Nanobody designs against a DUF2283 domain-containing protein

The target is a DUF2283 domain-containing protein from Oscillatoriales.

Target sequence: MKIFIKFNSEGKIISISKLRFMPEGMEHPYGILEENEDVIEVPLTEELMQIETVELHDTYQIDIETKQLVKKT

Starting nanobody, numbered sequentially along the chain: EVQLQASGGGLVQAGGSLRLSCAASGSNINVLSMAWYRQSPGKERELVAKSTRGGTTYADSVKGRFTISNDAAKNTVDLQMNSLKPEDTAVYYCNADARVSGWGFEYDQDVWGQGTQVTVSS

The predicted pose of the binder on its target:
């Protein structure tokens, strides 16, 4: 399983994708990104496997300098 | 990829009505749920109404005043908001969960809209 997160220039999560199977040559499950958008693959952890997407969206954001998933304070 | 297009919102007097609409689109998508959330300044985001194949859910504060309706053929969800109160003032966000399937791929995708302001003046 792979987890991808699309986020905006403020670090707000726009979309979360959970893939069981990915076609050869696909880098991420999103199409053409807007200028203010970016995508990362996040490390698969037990917390992320069990968390519901709405809770992930409410609890986490992306640190735009490091491009890492971090908890909101 | 799932795309959301939301519309509606604006300024209305207390006791008035507004209708929000949200449409999900994309190739080979199966929309599993669509929902409306809202957030007021200084407060946490709260679920307002959610439509799934198992039925609908409403926040207690909106029951009897708001109605969510689903058109599965168009992958749209509307929120009819009646008897609006100043306390309903918030940014309203559309959310959808969808399964995207095709030859050689399958994934679940959760998507959030940008939000639309609803302001209820007293």
């Amino acid at each position: 399983m792979k987890i991808f997160i699309k986020f905006n220039s403020e670090g707000k999560i726009i979309s979360i994708s959970k893939l069981r199977f990915m076609p050869e040559g696909m880098e991420h499950p999103y199409g053409i990104l807007e200028e203010n958008e970016d995508v990362i693959e996040v490390p698969l952890t037990e917390e992320l496997m069990q968390i519901e997407t709405v809770e992930l969206h409410d609890t986490y954001q992306i640190d735009i300098e490091t491009k890492q998933l971090v908890k909101k304070t | 990829e799932v795309q959301l297009q939301a519309s509606g919102g604006g300024l209305v007097q207390a006791g008035g009505s507004l209708r929000l609409s949200c449409a999900a689109s994309g190739s080979n998508i199966n929309v599993l749920s669509m929902a409306w959330y809202r957030q007021s300044p200084g407060k946490e985001r709260e679920l307002v109404a959610k439509s799934t194949r198992g039925g609908t859910t409403y926040a207690d504060s909106v029951k009897g005043r708001f109605t969510i309706s689903n058109d599965a053929a168009k992958n749209t969800v509307d929120l009819q908001m009646n008897s609006l109160k100043p306390e309903d003032t918030a940014v309203y966000y559309c959310n959808a969960d969808a399964r995207v399937s095709g030859w050689g791929f399958e994934y679940d995708q959760d998507v959030w809209g940008q939000g639309t302001q609803v302001t209820v003046s007293s």

Every structure and outcome here reflects a computer model's view of the interface, not a laboratory measurement.

The first design makes the replacement Tyr107→Trp in the binder's CDR3, and predicted binding improves. Tyrosine rests against the target's Leu19 and Pro29 and hydrogen-bonds to the Pro29 backbone. Tryptophan gives up that bond but also reaches Met26, and the binder's Trp103 gains contact with the target's Pro23 and Gly25. The larger ring probably covers this nonpolar patch better, outweighing a hydrogen bond lost between binder Asp110 and target Thr53. This design becomes the baseline.

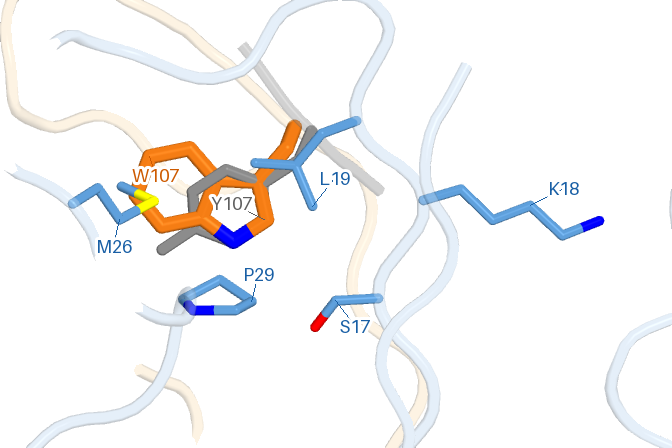
Tyr107→Trp beside target Leu19, Met26 and Pro29, with the old side chain gray, the new one orange and target residues blue. The close-ups each come from a single predicted structure, whose polar contacts are dashed; only those that persist from model to model count as bonds in the text.

The variant with Trp103→Ile and Phe105→Trp, both in CDR3, behaves in the model as a severely compromised binder. Trp103 lies against the target's Pro23, Gly25 and Met26, whereas isoleucine finds no lasting contact. At 105, tryptophan keeps Pro23 but trades Leu19 and Phe21 for Met22. Binder Glu106 gains a salt bridge and a backbone bond with target Arg20, though binder Arg99 brings a like charge close by. Either replacement could be responsible, and neither is kept.

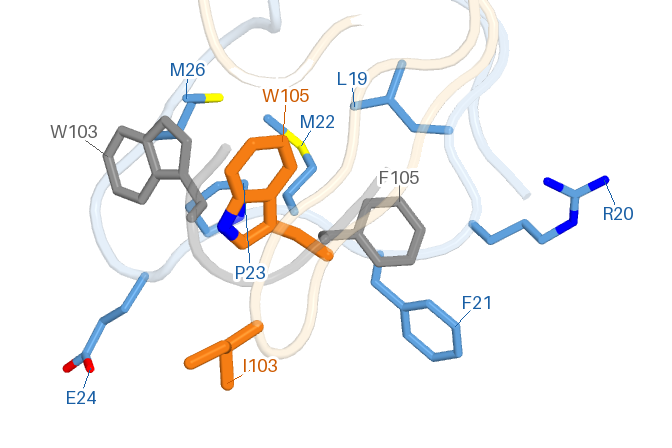
Trp103→Ile and Phe105→Trp near target Leu19, Phe21, Met22, Pro23 and Met26.

Versus the baseline, the design with Trp107→Tyr and Asp108→Tyr is probably the weaker binder. Tyr107 recovers its bond to the target's Pro29 but loses Met26, and binder Trp103 slips off Pro23 and Gly25. Tyr108 makes only the backbone hydrogen bond to target Lys18 that aspartate already makes. Undoing the first replacement is the likelier cause.

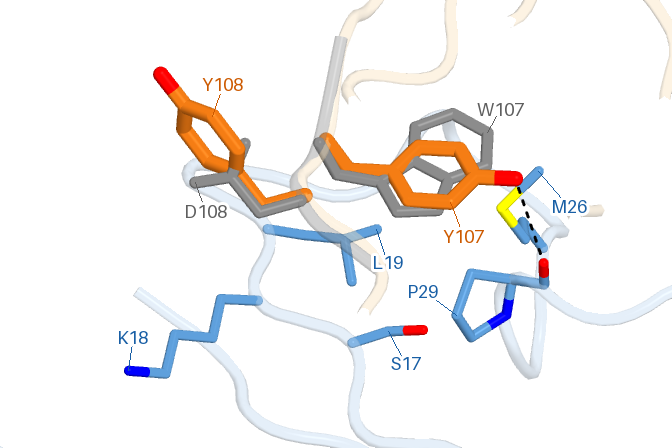
Trp107→Tyr and Asp108→Tyr near target Lys18, Leu19, Met26 and Pro29.

Introduced together, Leu32→Tyr in CDR1 and Trp107→Tyr are a predicted setback for binding. Position 32 has no stable contact with the target as either residue. Tyr107 again misses the target's Met26, and binder Trp103 loses its hold on Pro23, Gly25 and Met26. The repeated pattern suggests that Trp107 helps seat its CDR3 neighbor on this target loop. The baseline stays.

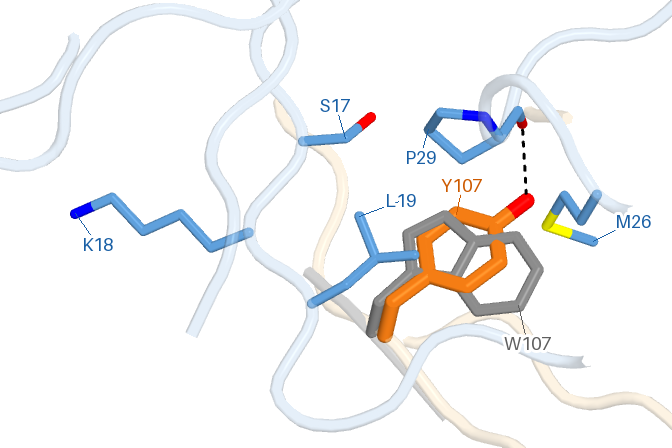
Trp107→Tyr beside target Leu19, Met26 and Pro29.

According to the structural model, Asn95→Val with Trp103→Asn sharply decreases binding, leaving no reliable placement for the nanobody. In the baseline, Asn95 of CDR3 only grazes the target's Val54, while Trp103 covers Pro23, Gly25 and Met26. A small amide is plausibly a poor substitute for that ring, but an effect of Val95 on the binder's own structure cannot be excluded.

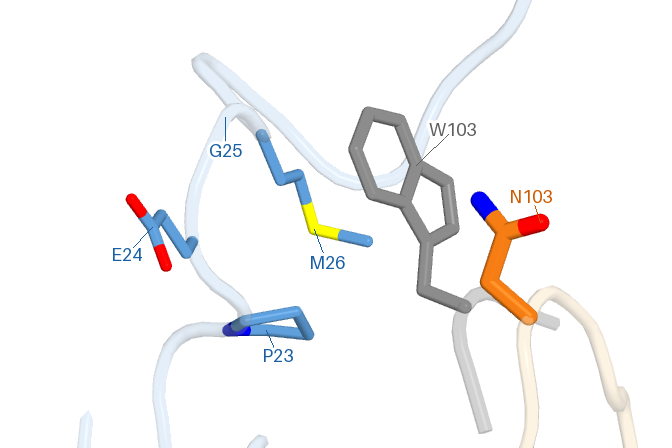
Trp103→Asn, with the variant laid onto the earlier design's pose, near target Pro23, Gly25 and Met26.

After Trp103→Tyr and Asp108→Tyr, predicted binding improves. Tyr103 keeps the tryptophan's contacts with the target's Pro23, Gly25 and Met26. Tyr108 retains the backbone bond to target Lys18, and now also leans on Lys18 and Thr53 and hydrogen-bonds to Thr53, none of which it does alongside Tyr107. An aromatic ring suits the long hydrocarbon stem of a lysine, which may explain the gain, although the two replacements are not separated. Both enter the baseline.

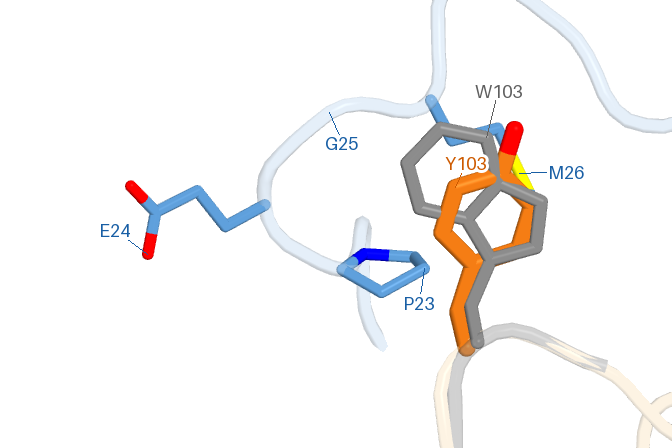
Trp103→Tyr against target Pro23, Gly25 and Met26.

The Val111→Tyr variant, changed near the end of CDR3, is modelled as equivalent to the baseline. Valine only brushes the target's Ile14 and Ser15, and tyrosine makes no persistent contact. Binder Asp110 gains hydrogen bonds to target Ser15, Ile16 and His57, while binder Glu1 loses Tyr30 and Gly31 and binder Arg45 loses its bond to His57. These shifts may cancel out. Val111 stays.

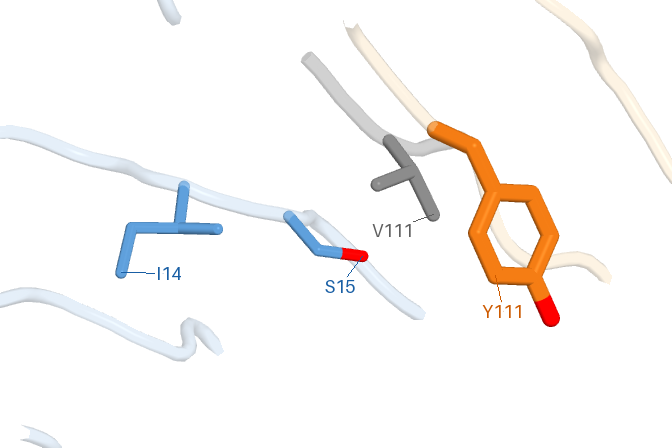
Val111→Tyr beside target Ile14 and Ser15.

Compared with the baseline, Tyr103→Arg is expected to give the weaker binder. Arginine still reaches the target's Pro23 and Met26 and adds a hydrogen bond to the Glu24 backbone, but it loses Gly25, and binder Phe105 comes away from target Leu19. A flat ring seems to fit this loop better than a flexible, charged chain, even one offering an extra bond. Tyr103 is retained.

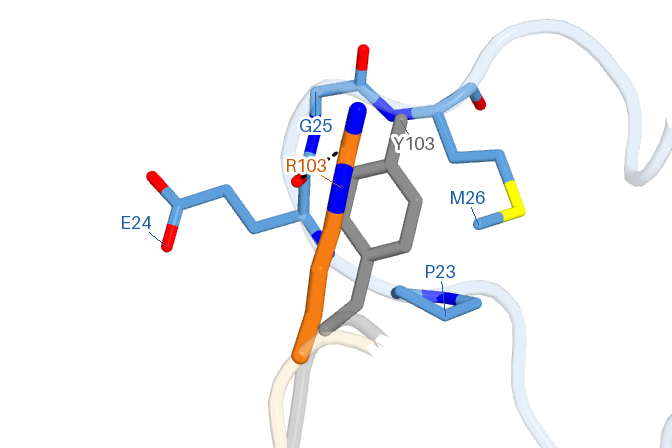
Tyr103→Arg beside target Pro23, Glu24, Gly25 and Met26.

In this binder, Phe105→Met together with Asp110→Ser is a predicted improvement. Methionine touches the same target residues as phenylalanine: Leu19, Phe21 and Pro23. Serine preserves the backbone hydrogen bonds to target Ser15 and Ile16 but drops aspartate's contacts with Thr53, and binder Arg45 loses its bond to target His57. The contacts do not explain the gain. A more adaptable side chain at 105 or one less charge to bury at 110 might contribute. Both replacements are carried forward.

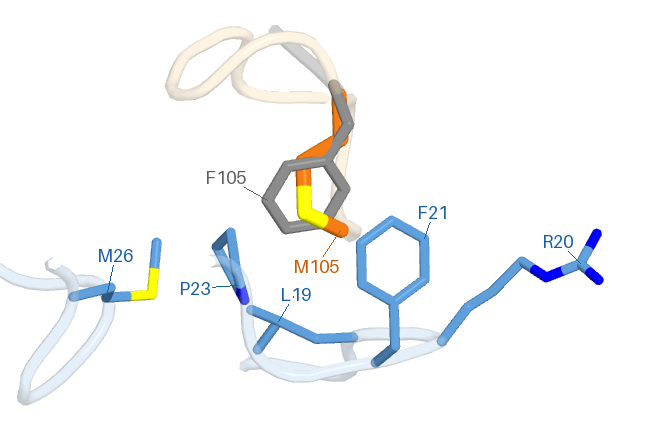
Phe105→Met against target Leu19, Phe21 and Pro23.

The model indicates that Trp107→Ile with Ser110→Leu greatly decreases binding, and it settles on no dependable pose. Isoleucine lacks the broad face that Trp107 lays over the target's Leu19, Met26 and Pro29. Leucine adds bulk where the binder's backbone pairs with target Ser15 and Ile16. Either could disrupt docking, and the baseline stands.

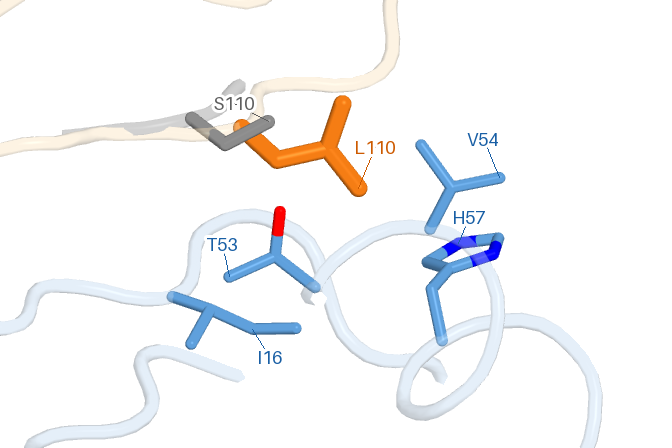
Ser110→Leu near target Ile16, Thr53, Val54 and His57.

Following Tyr103→Arg and Ser110→Pro, predicted binding is much reduced. The nanobody docks differently, with Arg103 on the target's Val54 and Pro110 on Pro29 and Tyr30, far from their former partners. Proline has no backbone NH to donate, so it probably breaks the pairing with target Ser15 and Ile16. Arg103 is already unfavorable alone and may add to the loss.

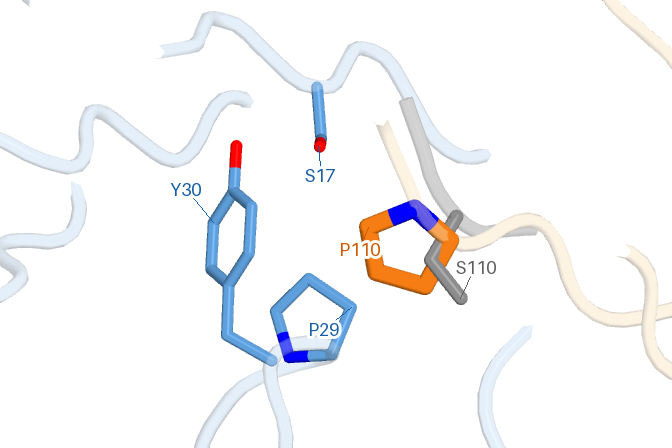
Ser110→Pro, with the old binder laid onto the new pose, near target Ser17, Pro29 and Tyr30.

The variant carrying Gln109→Tyr and Ser110→Thr is computed to be a badly compromised binder, with no trustworthy pose. In the baseline, Gln109 hydrogen-bonds to the target's Ser17 and the Pro29 backbone while resting on Tyr30. A rigid tyrosine is unlikely to reproduce the amide's geometry, and threonine's extra methyl group could crowd the neighboring backbone pairing. Their shares of the loss are unknown, and both are dropped.

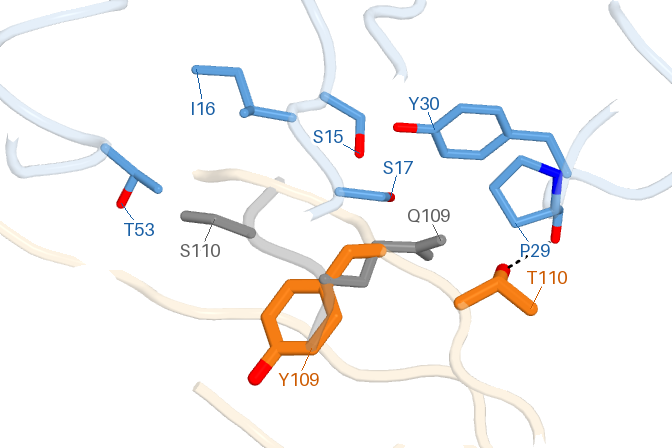
Gln109→Tyr and Ser110→Thr near target Ser15, Ile16, Ser17, Pro29 and Tyr30.

Against the baseline, Trp107→Phe is predicted to be much the weaker binder. Phenylalanine keeps the target's Leu19 and Pro29 but falls short of Met26, and binder Gln109 loses its hydrogen bond to the Pro29 backbone. This single replacement suggests that aromatic character is not enough here. Phenylalanine has neither tryptophan's reach nor the hydroxyl with which tyrosine can bond to Pro29.

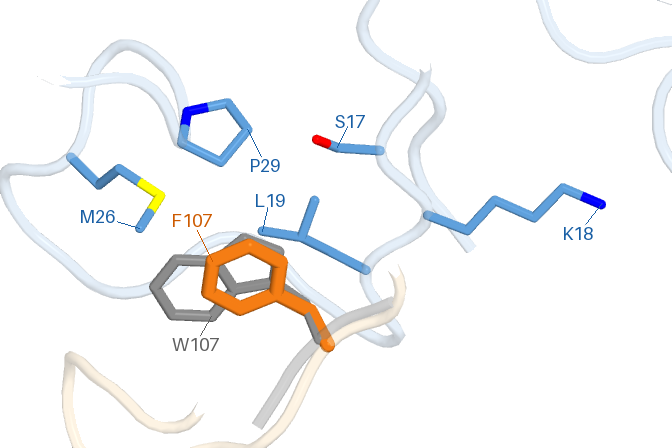
Trp107→Phe beside target Leu19, Met26 and Pro29.

Made together, Tyr103→Ser and Tyr108→Phe are a setback for modelled binding. Serine only skims the target's Pro23 and leaves Gly25 and Met26 uncovered, while binder Met105 loses target Leu19. Phe108 still lies against target Lys18 and Thr53, giving up only the hydrogen bond to Thr53. The larger loss of contact is at 103, making it the likelier cause. Neither replacement is kept.

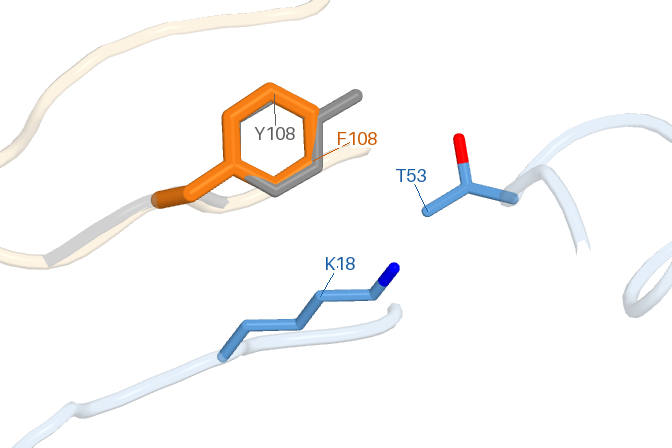
Tyr108→Phe beside target Lys18 and Thr53.

In the computed structure, Tyr108→Asp with Gln109→Val decreases binding. Aspartate retains only the backbone bond to the target's Lys18, with no salt bridge despite their opposite charges. Valine cannot make glutamine's hydrogen bonds to target Ser17 and Pro29, and it loses Tyr30, as does binder Glu1. A new contact between binder Val111 and target Ser15 apparently does not compensate. The baseline is unchanged.

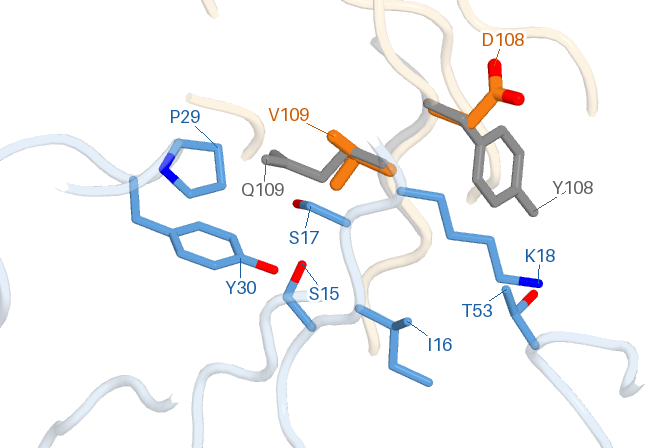
Tyr108→Asp and Gln109→Val near target Ser17, Lys18, Pro29, Tyr30 and Thr53.

With Tyr103→Asn and Tyr108→Gln, predicted binding falls steeply. Asn103 holds only the target's Pro23, Gln108 keeps only the backbone bond to Lys18, and binder Met105 again loses target Leu19. Binder Arg45 regains its bond to target His57, but swapping two rings for polar amides probably removes too much packing surface. Both tyrosines stay.

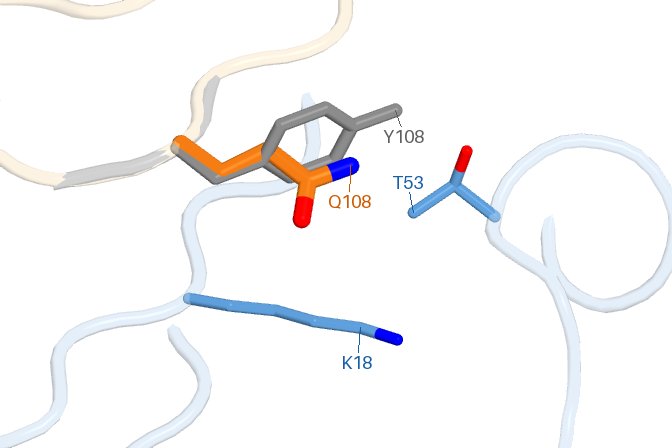
Tyr108→Gln beside target Lys18 and Thr53.

The variant with Tyr108→Phe alone behaves in the model as a binder equivalent to the baseline. Phenylalanine keeps both the backbone bond and the packing with the target's Lys18 but loses Thr53, while binder Arg45 bonds to target His57. The ring therefore seems to matter more than the hydroxyl, which also points to Ser103 as the liability in the earlier pairing with Phe108. Tyr108 is retained.

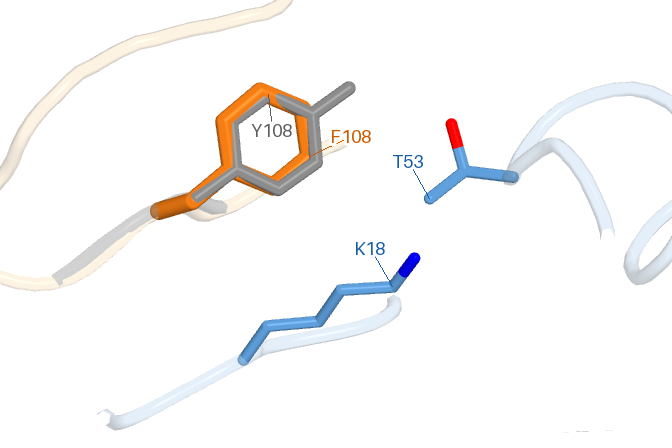
Tyr108→Phe near target Lys18 and Thr53.

Relative to the baseline, the design with Met105→Lys and Gln109→Ala is predicted to be far weaker, and no convincing pose emerges. Lysine would put a charge where methionine meets the target's nonpolar Leu19, Phe21 and Pro23. Alanine removes the amide that links target Ser17 and Pro29. Both are plausible causes, and neither is adopted.

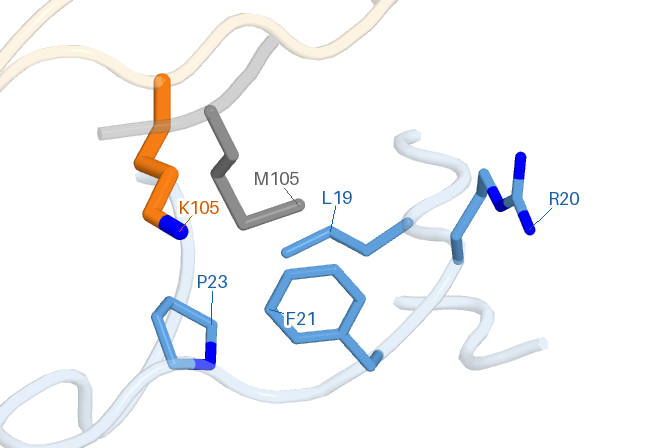
Met105→Lys, with the variant laid onto the earlier design's pose, near target Leu19, Arg20, Phe21 and Pro23.

The best design overall carries Trp103→Tyr, Phe105→Met, Tyr107→Trp, Asp108→Tyr and Asp110→Ser. It is predicted to bind far better than the starting nanobody, and its interface is modelled with confidence.

Final sequence: EVQLQASGGGLVQAGGSLRLSCAASGSNINVLSMAWYRQSPGKERELVAKSTRGGTTYADSVKGRFTISNDAAKNTVDLQMNSLKPEDTAVYYCNADARVSGYGMEWYQSVWGQGTQVTVSS

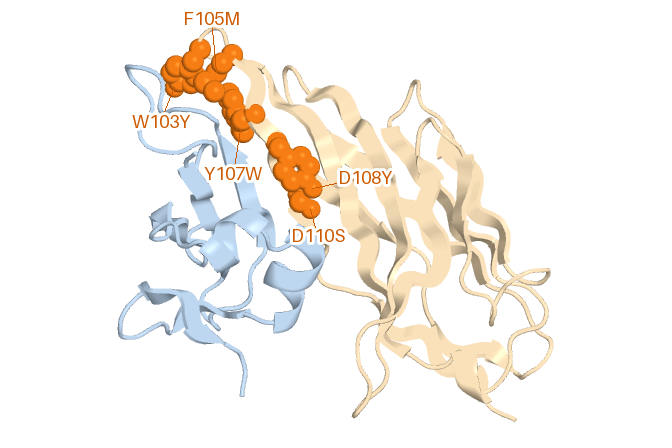
The whole final complex, with the target pale blue, the binder pale orange and side chains that differ from the start as orange spheres.

The predictions favor a CDR3 that pairs with the target's strand and covers the nonpolar patch beside it. The backbones of binder Tyr108, Ser110 and framework Trp112 hydrogen-bond to target Lys18, Ile16 and Ile14. Framework contacts flank this pairing: Tyr37 and Trp112 meet target Val54, Trp112 also meets His57, and Arg45 and Glu1 form salt bridges with target Asp58 and Lys6. These framework residues are never varied, so their importance is untested.

The clearest side-chain preference is tryptophan at binder position 107, spanning target Leu19, Met26 and Pro29. Position 103 favors tyrosine or tryptophan over target Pro23, Gly25 and Met26, and 105 favors methionine or phenylalanine against Leu19, Phe21 and Pro23. Position 108 does well with an aromatic ring on Lys18, with or without a hydroxyl. Glutamine at 109 and a small residue such as serine at 110 are also favored, though that evidence comes only from paired replacements.

The predictions argue against smaller side chains at 107, small or charged ones at 103, and probably a charge at 105, loss of the amide at 109, and proline or branched residues at 110. Extra bulk at 111 brings no predicted gain, and an added hydrogen bond does not appear to repay lost coverage of the nonpolar patch.